Student: The starting nanobody covers a largely hydrophobic surface on a DUF2922 domain-containing protein from Lacticaseibillus, spanning strands, a helical face and nearby loops.

The target is MNNYVISLVYTNGANVKNTFRISGLTKEITEINALQALQQLPEIGGFVDATGEALFVNPIEADVTQTIKTIYKL

The starting nanobody is QVQLVESGGGLVQAGDSLRLSCAASGRTSGIDIMAWFRQAPGKEREFVAAIIWNGGSTYYADSVRGRFTISKDNAKNTVNLRMNSLKSEDTAIYYCAAFRFPFDDSGNVNYLLKYWGQGTQVTVSS

Predicted starting complex, target first:
Amino acid sequence: MNNYVISLVYTNGANVKNTFRISGLTKEITEINALQALQQLPEIGGFVDATGEALFVNPIEADVTQTIKTIYKL
Amino acid sequence: QVQLVESGGGLVQAGDSLRLSCAASGRTSGIDIMAWFRQAPGKEREFVAAIIWNGGSTYYADSVRGRFTISKDNAKNTVNLRMNSLKSEDTAIYYCAAFRFPFDDSGNVNYLLKYWGQGTQVTVSS
Repeated sequence: MNNYVISLVYTNGANVKNTFRISGLTKEITEINALQALQQLPEIGGFVDATGEALFVNPIEADVTQTIKTIYKL
Repeated sequence: QVQLVESGGGLVQAGDSLRLSCAASGRTSGIDIMAWFRQAPGKEREFVAAIIWNGGSTYYADSVRGRFTISKDNAKNTVNLRMNSLKSEDTAIYYCAAFRFPFDDSGNVNYLLKYWGQGTQVTVSS
């Protein structure tokens, strides 16, 4: 079973890093799909800190990690 | 098409607890995230909590961290929000939401699909 994790990395308006991580994905994530997710998460709106400041202001990167488990049996 | 139905809202006093439920139905395969948002009168809708459907990881807005707990029941396709130590500023319409990200290469729609419930009112009196 292939398992993918994508981390969507941003800074807020004060250059503090905030990351949103989506795990448990089973399909390959292309560069285009990862960058689309990076651009589109902030469009949901409402992701703010305790002072009401937006968390996901400057998109930085999308990190995709794949885990592969291969089982051999007799 | 995904349908989301919230329940459990009501009028409570400050310091009370309340539990919201959201039942998902329809084409629920492919949903990546279930979440709660809220909207107080005259304010924009704000994020409250999210749960990653296939990993169970949870995220909370700073304003509710430590007081609210999001959980899911895969067998019933439901997401719950337990709200403890309620404050008057928690008064809002609470919306269940579901999101499907465009992680698929099959030529499907290449944008985020968003589904919203109709909302349930939570009112916290002092």

Tutor: Whether binding rises or falls is a computed prediction, as is each structure, with no measurement to confirm either. Numbering runs sequentially along each chain, not by an antibody scheme. Each step mutates the template, the best binder so far.

Student: What do F103→M and L112→P do in CDR3?

Tutor: They are predicted to diminish binding greatly. F103 nestles among target I6, I22, L25, I29 and A37. L112 rests against target Q40 and I44, with a backbone hydrogen bond to Q40. Proline could disturb that backbone, but the variant cannot be placed reliably, so its contacts are unknown.

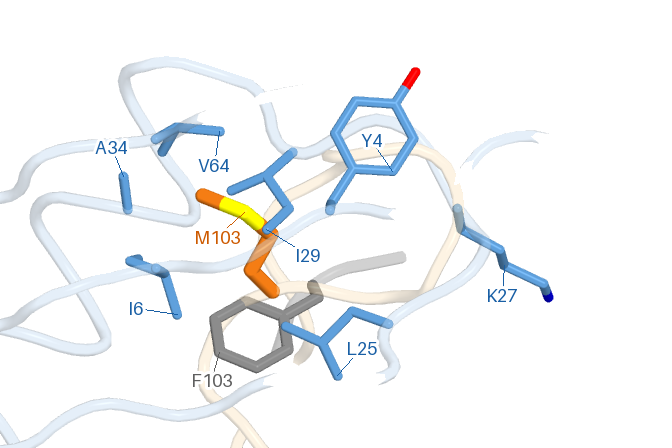
F103→M is overlaid on the earlier pose near target I6, L25 and I29, with the old side chain gray, the new orange and the target's residues blue. Each close-up shows one of several predicted models, with close polar atoms joined by dashes; the text goes by what most predictions agree on, which may be fewer bonds.

Student: What about N54→S, F103→Y and N110→L?

Tutor: This step is expected to reduce affinity sharply. N54 in CDR2 contacts target G24, while N110 in CDR3 grazes target Q36 and Q40. Tyrosine may bury a hydroxyl in F103's nonpolar surroundings, though no dependable structure shows this.

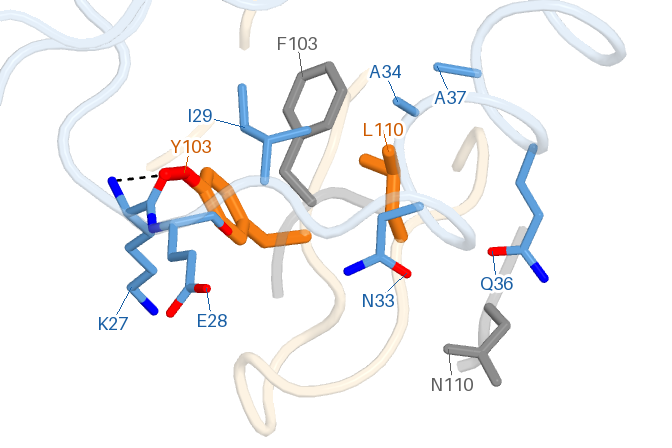
F103→Y and N110→L appear with target I29, N33, Q36 and A37.

Student: And F101→Y, F103→N and Y111→F?

Tutor: These are predicted to diminish binding severely, leaving the placement uncertain. In the template, F101 lies against target I22, A37 and L41, and Y111 only brushes target Q40. Making both phenylalanines more polar plausibly weakens the hydrophobic center of the interface.

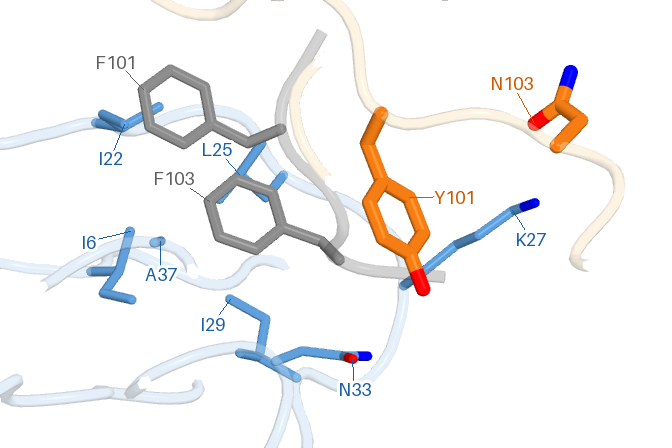
F103→N and F101→Y are overlaid on the earlier pose beside target I6, I22 and A37.

Student: How do D32→L, G55→R and P102→A fare?

Tutor: They are expected to reduce affinity greatly, with no clear bound arrangement. D32 in CDR1 skims target L25, G55 has no steady partner, and P102's backbone hydrogen-bonds to target N33. Those contacts hardly explain the loss; perhaps glycine and proline maintain the loop shapes.

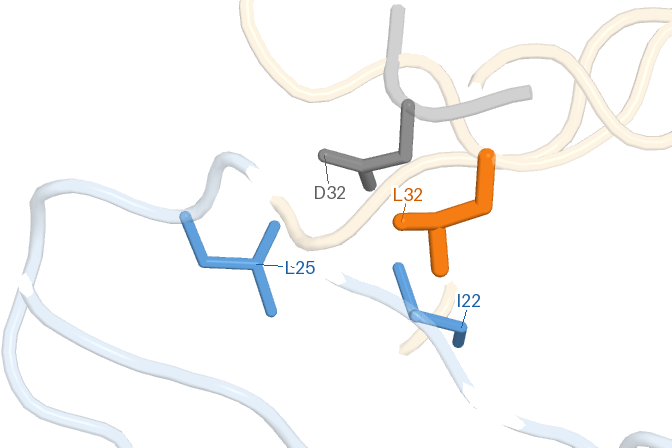
D32→L is shown with target I22 and L25.

Student: What follows from N54→S, F101→K and D105→N?

Tutor: Binding is predicted to diminish steeply. D105 only grazes target N33, whereas lysine would put a charge where F101 meets nonpolar side chains. That makes lysine my suspect, but the new contacts are unresolved.

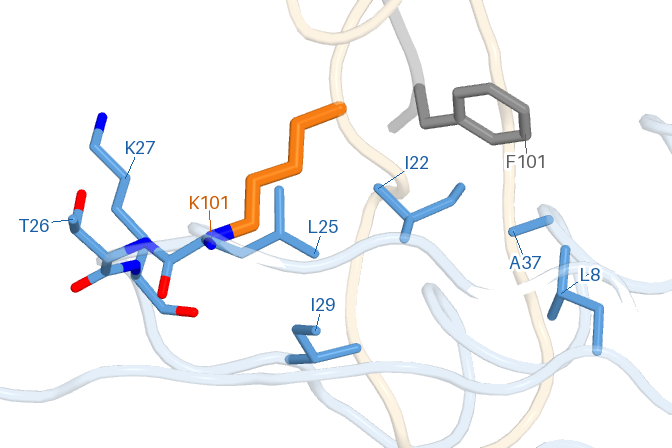
F101→K is overlaid on the earlier pose near target I22, L25 and A37.

Student: Suppose N54→S comes with P102→I and L112→V?

Tutor: That combination is expected to reduce affinity by a wide margin. Isoleucine removes proline's backbone constraint near target N33, and valine may be too short to reach target Q40 and I44. Without a trustworthy pose, both ideas remain inferences.

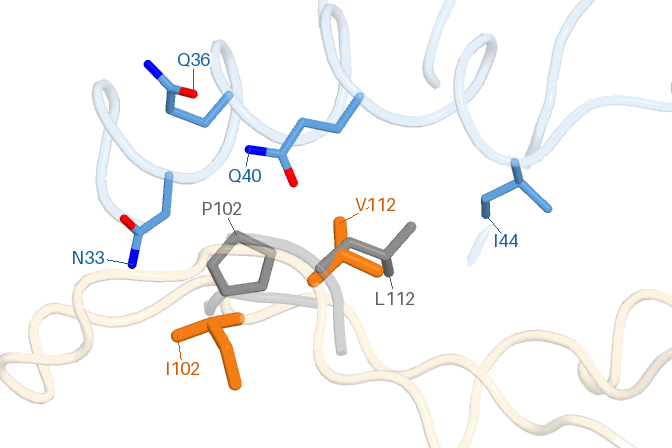
L112→V and P102→I appear with target N33, Q40 and I44.

Student: What happens with I52→D and D105→V?

Tutor: The pair is predicted to boost binding, and both enter the template. In CDR2, D52 keeps isoleucine's contact with target I22 and adds hydrogen bonds to the backbone and side chain of target S23. V105 grazes target N33 just as aspartate does. The new bonds along this strand probably account for the gain, although neither mutation is tested alone.

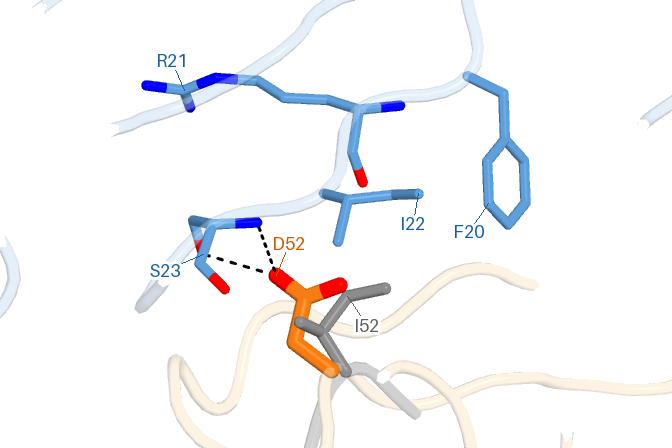
I52→D is shown with target F20, R21, I22 and S23.

Student: On that template, what about I33→Y, F103→R and V105→P?

Tutor: Affinity is expected to be much reduced, and no reliable complex emerges. I33 in CDR1 sits against target F20 and I22, where tyrosine may be too bulky. Arginine would bring charge into F103's hydrophobic site, and proline could reshape CDR3.

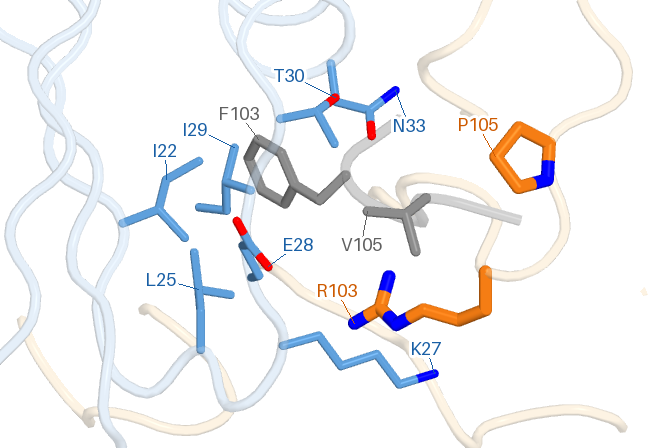
F103→R and V105→P are overlaid on the earlier pose near target I22, L25, I29 and N33.

Student: And D32→M, Y59→W and F103→L?

Tutor: Predicted binding is about unchanged, so the template stays. M32 makes fuller contact with target L25. In CDR2, W59 trades tyrosine's packing and hydrogen bond with target R21 for contacts with target T19, F20 and F56. L103 keeps target I6 and A37 and adds N33, but loses I22, L25 and I29. Gains and losses may cancel.

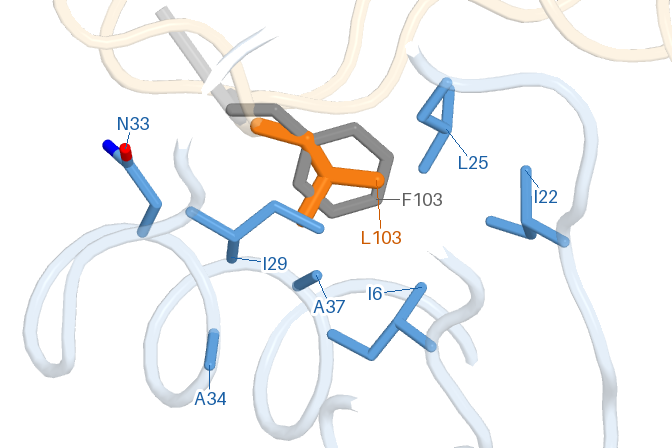
F103→L appears among target I6, I22, L25, N33 and A37.

Student: What do G55→S, Y59→S and L112→A give?

Tutor: They are predicted to diminish binding heavily. G55 lightly touches target S23 and G24. The new contacts are uncertain, but shrinking Y59 and L112 probably sacrifices packing against target R21, Q40 and I44.

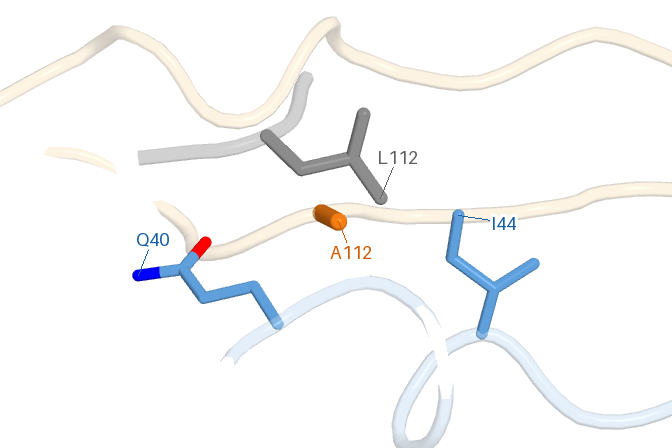
L112→A is shown with target Q40 and I44.

Student: How about Y59→E, F99→I and L112→Y?

Tutor: These are expected to reduce affinity drastically, with no settled pose. F99 and L112 both lean on target I44, so reshaping them together may spoil that fit. Glutamate also removes the ring lying against target R21.

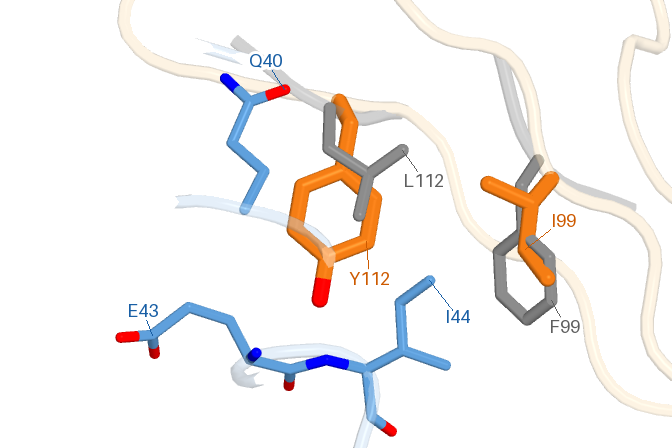
L112→Y and F99→I appear with target Q40, E43 and I44.

Student: What comes of I33→Y, F99→Y and P102→I?

Tutor: Binding is predicted to diminish greatly. The tyrosines would add hydroxyls where the template meets target F20, I22 and I44, and proline is lost again. Any of these could contribute; the modelled complex is too uncertain to separate them.

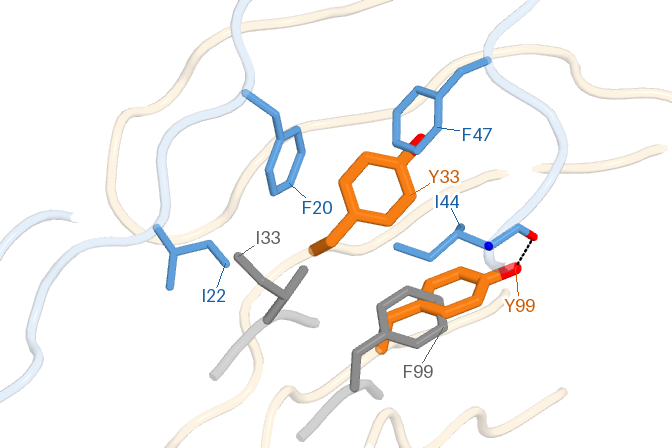
I33→Y and F99→Y are shown with target F20, I22, I44 and F47.

Student: And A50→T, V105→S and N110→E?

Tutor: Together they are expected to enhance affinity, and all three join the template. A50 in CDR2 has no steady contact, but the larger T50 reaches target F20 and F47, plausibly filling a gap. S105 turns a glancing touch into a backbone hydrogen bond with target N33. E110 keeps the backbone bond to target Q40 while losing packing against Q36. Elsewhere, binder F37 gains contact with target G46, and binder Y59 with target F56. No single mutation can take the credit.

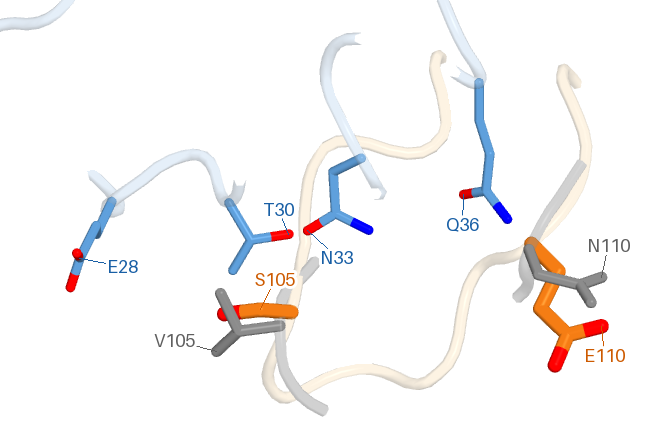
N110→E and V105→S appear with target E28, T30, N33 and Q36.

Student: From there, what do N54→S, P102→I and F103→R do?

Tutor: They are predicted to diminish binding sharply, without a credible pose. In this template, P102 fits against target Q36 and A37 besides bonding to N33. Replacing it while charging F103's site probably disrupts adjacent anchors.

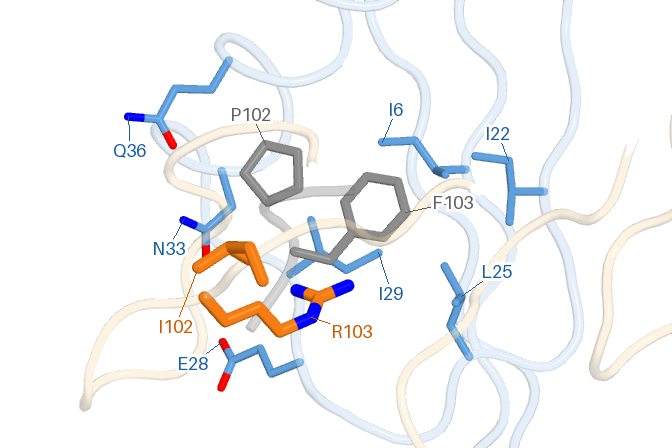
F103→R and P102→I are overlaid on the earlier pose near target I6, I22, L25 and N33.

Student: What about just P102→I and L112→V?

Tutor: The pair is expected to reduce affinity greatly, even with N54 intact. Both new side chains branch close to the backbone and may fit poorly along the target's helical face, from N33 to I44. Their actual placement is unclear.

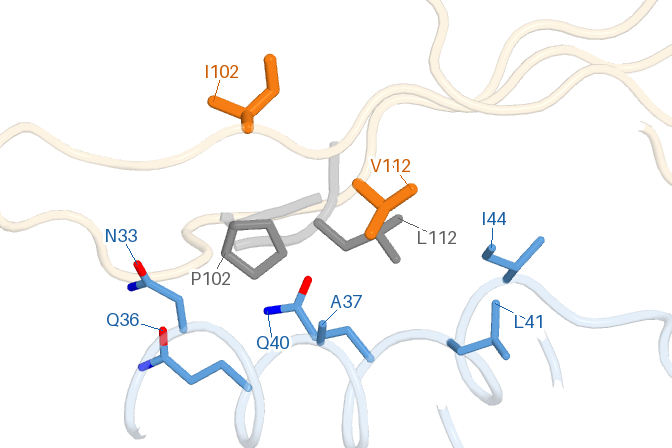
L112→V and P102→I are shown with target Q36, A37, Q40 and I44.

Student: And F103→L, D104→E and S105→D?

Tutor: Expected affinity holds roughly level, and the template is kept. L103 retains target I6, I22 and L25 but loses A37. E104 preserves the salt bridge to target K27, and D105 hydrogen-bonds to target N33 in place of serine's backbone bond. Binder T50 loses target F20, Y59 loses target F56, and P102 loses its bond to target N33. Conserving hydrophobicity at 103 and charge at 104 may cushion these losses.

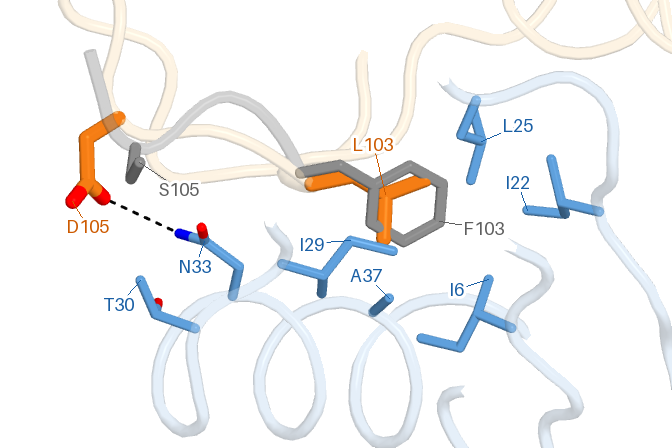
F103→L and S105→D appear with target I6, I22, L25 and N33.

Student: Which design comes out best overall?

Tutor: The one carrying A50→T, I52→D, D105→S and N110→E, which together are predicted to boost binding greatly over the start.

Its sequence is QVQLVESGGGLVQAGDSLRLSCAASGRTSGIDIMAWFRQAPGKEREFVATIDWNGGSTYYADSVRGRFTISKDNAKNTVNLRMNSLKSEDTAIYYCAAFRFPFDSSGNVEYLLKYWGQGTQVTVSS

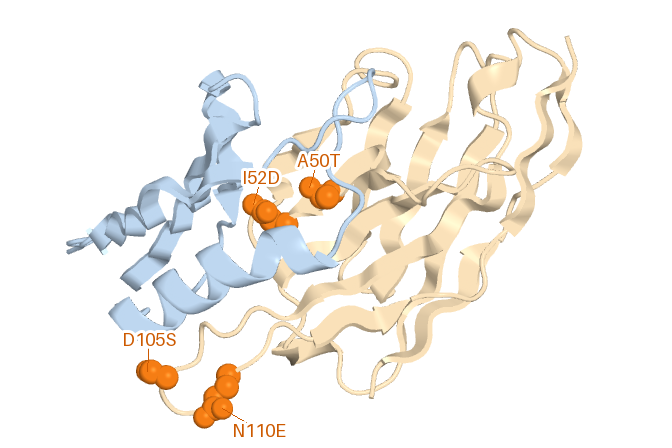
The final complex shows the target in pale blue and the binder in pale orange, with side chains that differ from the start as orange spheres.

Student: So what does this target want from a binder?

Tutor: The predictions favor a hydrophobic core: binder I33, F101 and F103 around target I22, and binder F99 and L112 against target I44. Framework F37 and F47 cover the target's G46 and F47. Leucine appears tolerable at binder position 103, and P102 is worth keeping.

Around that core, they favor a small threonine at 50, aspartate at 52 to bond with target S23, an acidic residue at 104 for target K27, and backbone bonds to target N33 and Q40. They disfavor polar or charged replacements at 101 and 103, and every tested replacement of I33, F99, P102 or L112. Because the mutations come in groups, each preference is an inference.